Engineer: This site on a bacterial HD-GYP domain-containing protein mixes greasy side chains with charged ones and exposed loop backbone. A minibinder has to cover the former while finding partners for the polar groups it takes out of water.

The target is MRLPIGFSSEQVIIALAAAAEAKDAYTESHPQRVASTALHLGTRLGFQESDLIALYRGALIHDIGKIAVPDAILRKPGRLNAEEERQMRAHPSIGESIVKPLPSAADILPIIRHHHERFDGGGYPDGLAGHKIPLLARIVSVCDAYDALASDRPYRARRDPQEAIETLMRGAGQQWDRELVSLLLSELPAIRFEVAS

The starting binder is MLERYRERYRPLWERIPGSEPVSREELRAVLRGLFRAAFARSREKAEKVYDNVEELQRAMEASQEVLDLLREVFEEVEAEQ

The predicted pose of the binder on its target:
Amino acid sequence: MRLPIGFSSEQVIIALAAAAEAKDAYTESHPQRVASTALHLGTRLGFQESDLIALYRGALIHDIGKIAVPDAILRKPGRLNAEEERQMRAHPSIGESIVKPLPSAADILPIIRHHHERFDGGGYPDGLAGHKIPLLARIVSVCDAYDALASDRPYRARRDPQEAIETLMRGAGQQWDRELVSLLLSELPAIRFEVAS
Amino acid sequence: MLERYRERYRPLWERIPGSEPVSREELRAVLRGLFRAAFARSREKAEKVYDNVEELQRAMEASQEVLDLLREVFEEVEAEQ
């Protein structure tokens, strides 16, 4: 019989999200926006509550494995060399290993492991293609890409949502699931309203 | 910020069927993996990770047992270095 410590799976997930967020645990952050966007898409897709929960949790901590990636690599503005790329590509597996001991991990591990798979099979860590990639991971991948493309950065004066839209459209069916790109783009007005409020 | 997003989705979080209790051993295993990954980068990274997690757990009113376990596991992994 397992003896509880008076701490829930959700509190562990929030703690892991905080670990991934250096000093900015109390400010709006990328993981929280990705989780909210993914939840919106899951709702529109008619997901059962259990899948919505898995989607939100997995999206919130999908990048936890980056804790093992050097800051110099994480913040590098240009292309990564081969060794830097190898270190970056380890984060899905590292994240999976950190989370695996949680009692309900089974439903979120596919998101953590596969959120960098590409629809064309050119991604990592397993090189899964198309619908072999878990659906929840495909959703998080698109939401992650949108947030990264649409968010303000220290060296960019302003966001250009049209640039993000065009990039996603170009990658639809290649990097990302075409149907999920279409859904995200059609839902942007509602998603932007929710984030702003 | 976490509080703002928690508030937005509070009804969903409170109804989540998978919000079951975590055992001491499960939490220990997660924390070991977390701190080992952080120490693999640097002691400074591991300390920052510890501080961030502790601060949030205190803001969420985590029990002293949880806070003690957090410190215990950090020190255990630190000693392995």

Analyst: All the structures and outcomes here are computed predictions, not measurements. Each mutant is compared with the running best, initially your starting binder.

Engineer: Binder Ala38, in helix 2, rests against target Ile67. What's your estimate for alanine 38 to glutamine?

Analyst: Much weaker binding, by this estimate. Glutamine still meets Ile67, but may be too long and polar for that greasy spot. Elsewhere, binder Ser19 gains a hydrogen bond to target Arg57, while binder Arg15 loses its salt bridge to target Glu49.

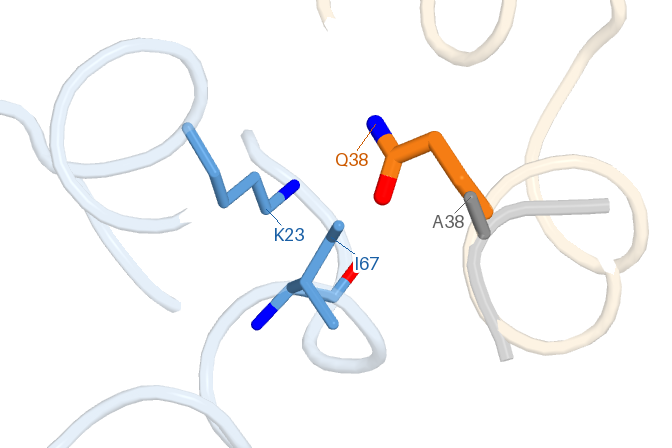
Alanine 38 to glutamine near target Lys23 and Ile67, with the old side chain gray, the new orange and target residues blue. Only one of the repeated predictions is pictured each time, with dashes for its possible hydrogen bonds; the text follows the consensus of the predictions, so the two can differ.

Engineer: Next door, Ala37 grazes target Ile67, Ala68, Ile94 and Ile98. Does alanine 37 to methionine strengthen binding?

Analyst: No, predicted binding gets weaker. Methionine reaches Ala68, Ile94 and Ile98, but the binder loses the Arg15 bridge and Pro21's backbone hydrogen bond to target Arg2. Accommodating this flexible chain may cost more than it returns.

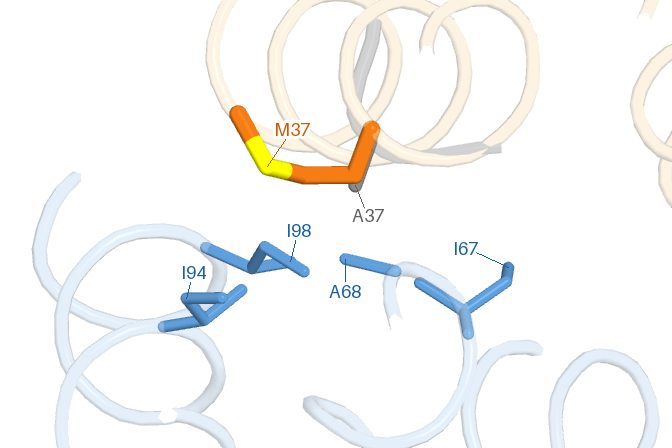
Alanine 37 to methionine, with target Ile67, Ala68, Ile94 and Ile98.

Engineer: Leu27, also in binder helix 2, leans on target Ile5. What's the likely effect of leucine 27 to valine?

Analyst: Likely no real change. Valine meets target Phe7 instead, so one greasy contact plausibly replaces another, though some contacts elsewhere drop away.

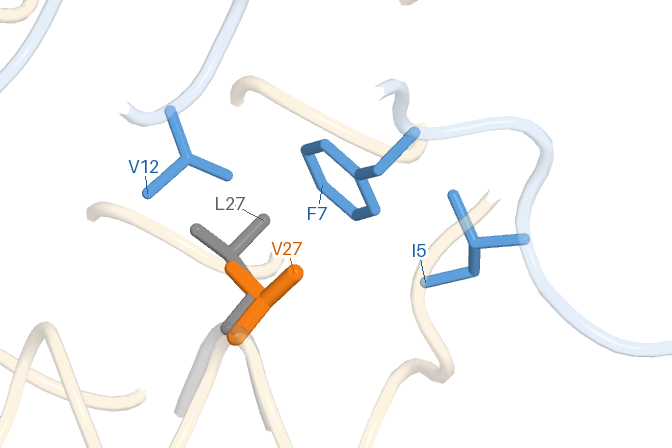
Leucine 27 to valine, with target Ile5, Phe7 and Val12.

Engineer: Val30, on the same helix, nestles against target Leu16, Pro101 and Leu102. Would valine 30 to arginine strengthen, weaken or preserve binding?

Analyst: Weaken it greatly, by this estimate. The mutant has no reliable predicted placement, so there are no new contacts to read. Presumably this nonpolar patch cannot accommodate a long, charged side chain.

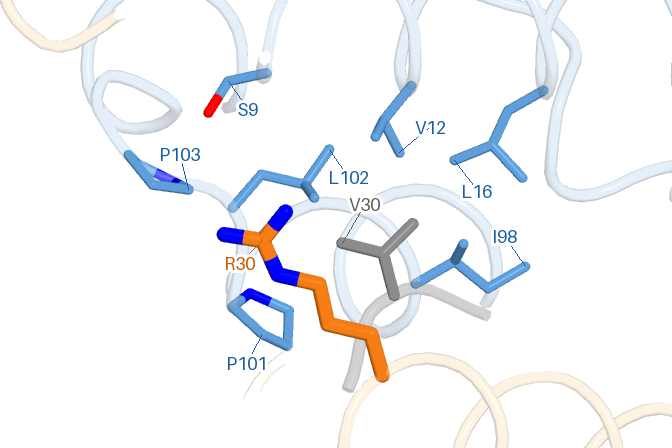
Valine 30 to arginine, with target residues including Leu16, Pro101 and Leu102.

Engineer: Met1, at the binder's tip, just brushes target Glu28. Does methionine 1 to isoleucine strengthen binding?

Analyst: No, predicted binding stays about the same. Isoleucine finds no lasting partner, suggesting this end contributes little.

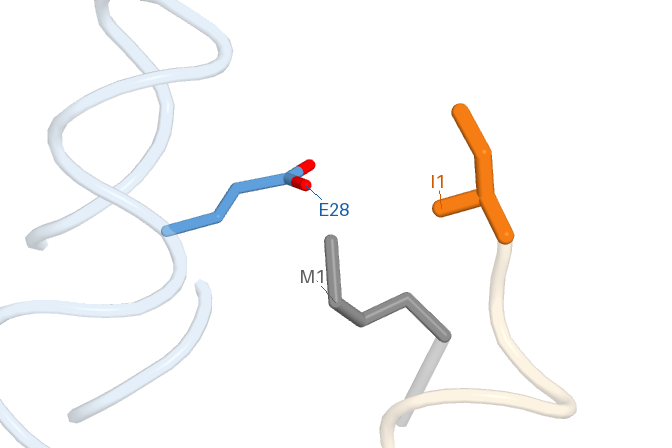
Methionine 1 to isoleucine near target Glu28, with the old binder laid onto the new pose.

Engineer: Binder Ala37 still only skims target Ile67, Ala68, Ile94 and Ile98. What's the likely effect of alanine 37 to tyrosine?

Analyst: Likely little difference. Tyrosine lies against Ala68, Ile94 and Ile98 and hydrogen-bonds to target Ser97, while binder Arg15 loses its bridge. The new contacts may just repay the cost of fitting the ring.

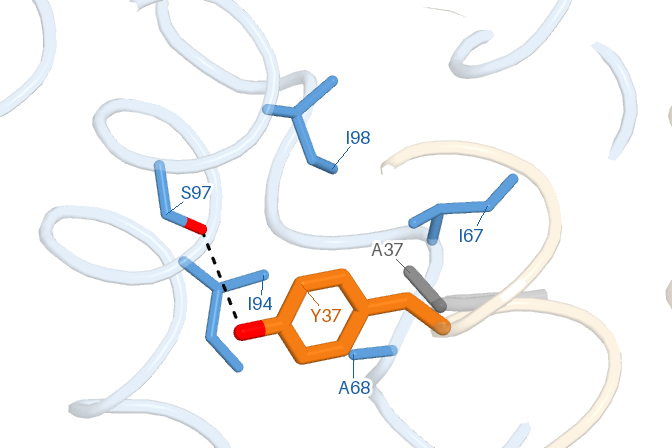
Alanine 37 to tyrosine, with target Ile67, Ala68, Ile94, Ser97 and Ile98.

Engineer: Pro21, in the loop after binder helix 1, touches target Pro4, and its backbone bonds to target Arg2. Your estimate for proline 21 to leucine?

Analyst: Binding is preserved, by this estimate. Leucine contacts target Pro4 and Gly6 but gives up the hydrogen bond. Added packing, including binder Leu56 against target Ala15, may compensate.

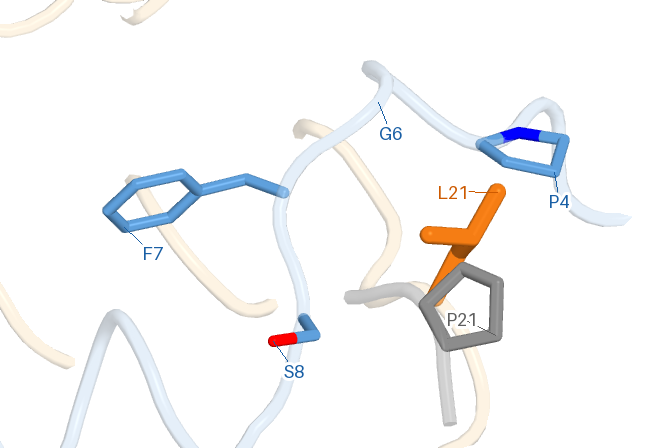
Proline 21 to leucine, with target Pro4, Gly6, Phe7 and Ser8.

Engineer: Trp13, in binder helix 1, lies against target Glu10 and Ile14. Does tryptophan 13 to arginine strengthen binding?

Analyst: No, modelled binding is about level. Arginine forms a salt bridge with Glu10 but leaves Ile14, apparently an even trade of greasy contact for charge pairing.

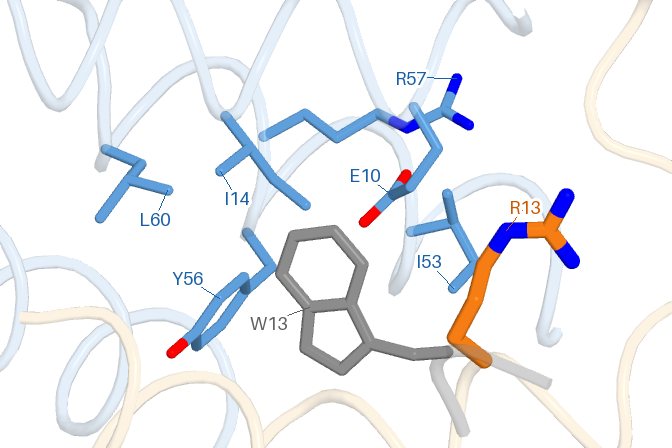
Tryptophan 13 to arginine, with target residues including Glu10 and Ile14.

Engineer: Back at binder Ala37 and its faint touch on the target's Ile67 patch, what should alanine 37 to leucine do?

Analyst: Likely a large loss in binding. Leucine contacts target Ile67, Ile94 and Ile98, and binder Pro21 loses its backbone bond. That hardly explains so large a drop. Since tyrosine is tolerated, I suspect shape more than size.

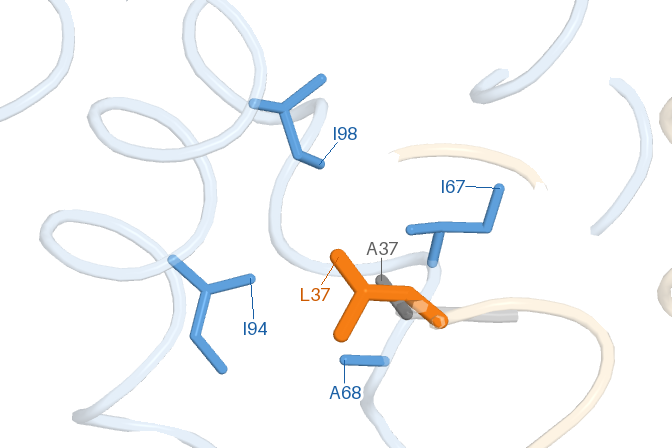
Alanine 37 to leucine, with target Ile67, Ala68, Ile94 and Ile98.

Engineer: What's your estimate for methionine 1 to proline, where the binder's tip glances off target Glu28?

Analyst: It preserves binding, by this estimate. Like isoleucine, proline makes no stable contact, which fits a position outside the working interface.

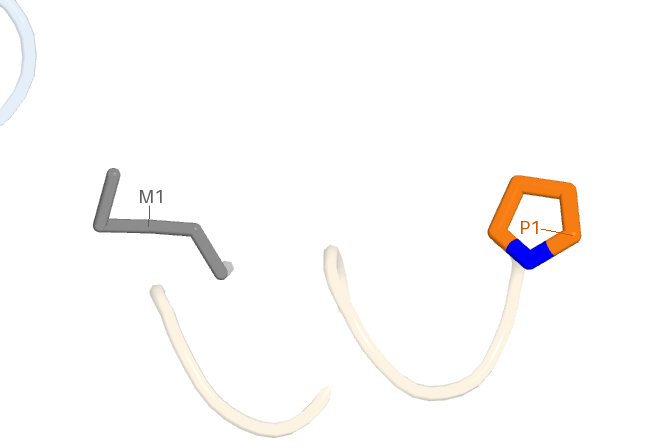
Methionine 1 to proline, with the old binder laid onto the new pose and no target residue near enough to draw.

Engineer: Asn52, in binder helix 3, sits against target Ala22. Does asparagine 52 to alanine strengthen binding?

Analyst: Yes, it strengthens predicted binding, and this mutant becomes the running best. Alanine merely brushes target Ala18, and binder Pro21 loses its backbone bond, so contacts don't explain the gain. Perhaps it avoids stripping water from a polar amide against a nonpolar surface; alanine also favors helices more than asparagine does.

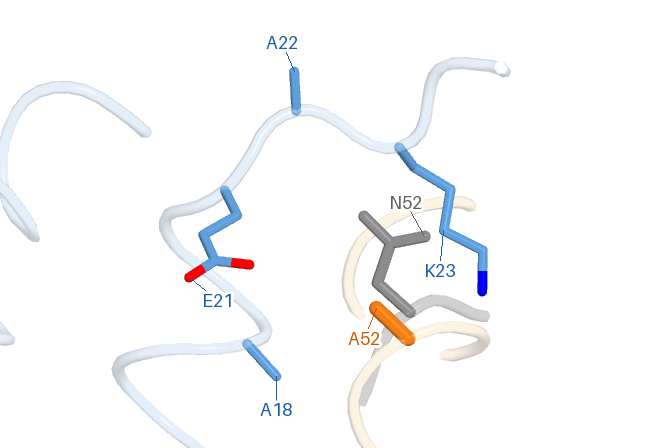
Asparagine 52 to alanine, with target Ala18, Glu21, Ala22 and Lys23.

Engineer: In this running best, loop residue Glu20 touches target Ser104 and hydrogen-bonds through its backbone to target Ser9. What's the likely effect of glutamate 20 to aspartate?

Analyst: Likely a loss in binding. The Ser9 bonds survive, but the Ser104 contact goes, as does binder Ser19's hydrogen bond to target Ser8. With the charge unchanged, shorter reach or altered loop geometry may be responsible.

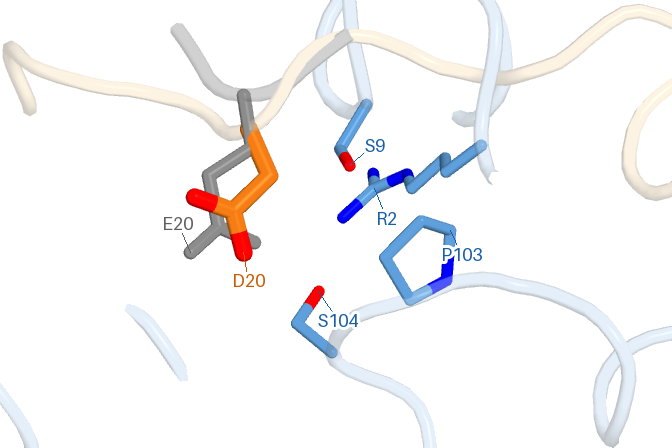
Glutamate 20 to aspartate, with target Arg2, Ser9, Pro103 and Ser104.

Engineer: Binder Ala37 remains in light contact with target Ile67, Ala68, Ile94 and Ile98. Your estimate for alanine 37 to valine?

Analyst: Stronger binding, by this estimate, so it joins Ala52 in the running best. Valine settles against that whole patch, probably because its compact shape, branched near the backbone, fits the space. Binder Glu20 also gains a salt bridge to target Arg2, and binder Pro21 regains its backbone bond. The other changes at 37 come without Ala52, so comparison with them is imperfect.

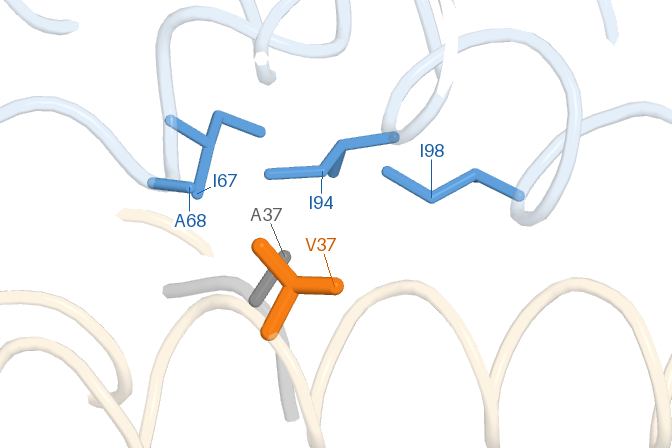
Alanine 37 to valine, with target Ile67, Ala68, Ile94 and Ile98.

Engineer: Glu26, in binder helix 2, forms a salt bridge with target Arg2 and touches target Pro103. Does glutamate 26 to aspartate strengthen binding?

Analyst: No, computed binding gets weaker. Aspartate keeps both partners, but binder helix 1 loses packing at target Glu10, Ile13 and Tyr56. Holding the bridge with a shorter arm may shift the binder.

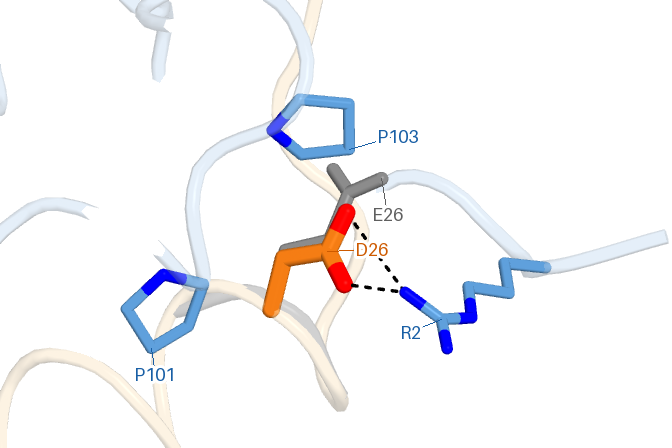
Glutamate 26 to aspartate, with target Arg2, Pro101 and Pro103.

Engineer: Ser19, in the binder's loop, hydrogen-bonds to target Ser8 and touches target Glu10. What's the likely effect of serine 19 to threonine?

Analyst: Likely a large loss in binding. Threonine gives up both contacts and only skims target Ser9 and Arg57, while binder Arg8 loses its salt bridge to target Glu21. The extra methyl may push the hydroxyl out of position and disturb the neighboring helix.

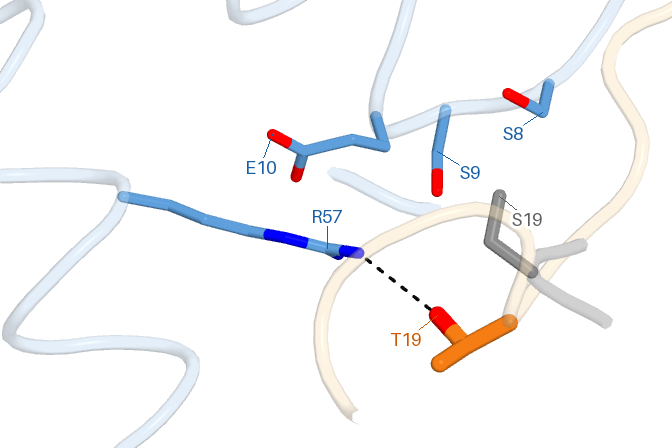
Serine 19 to threonine, with target Ser8, Ser9, Glu10 and Arg57.

Engineer: Which design comes out best overall?

Analyst: The one carrying asparagine 52 to alanine and alanine 37 to valine. It is predicted to bind better than the start, with a confidently modelled interface.

Its sequence is MLERYRERYRPLWERIPGSEPVSREELRAVLRGLFRVAFARSREKAEKVYDAVEELQRAMEASQEVLDLLREVFEEVEAEQ

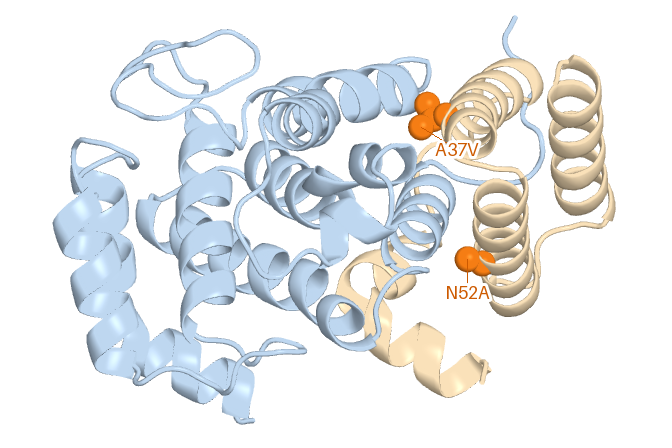
The final complex, with the target pale blue, the binder pale orange and the changed side chains, Val37 and Ala52, as orange spheres.

Engineer: So what does this target want from a binder?

Analyst: The predictions favor a closely fitted nonpolar face: binder Val30 against target Leu16, Pro101 and Leu102, binder Val37 against target Ile67, Ala68, Ile94 and Ile98, and a small alanine at 52. Binder Val22, Leu27, Leu34, Leu56, Met60 and Val66 extend that face, though of these only position 27 is varied here.

Around it, they favor polar groups with the proper reach: binder Ser19 for target Ser8, and glutamates at 20 and 26 for target Arg2, with the binder's backbone at 20 and 22 pairing with the target's. Positions 1, 13, 21 and 27 tolerate the changes discussed.

They disfavor arginine at 30, glutamine at 38, leucine or methionine at 37, threonine at 19 and aspartate at 20 or 26. At this site, even a chemically similar replacement can cost predicted binding when its length or branching differs.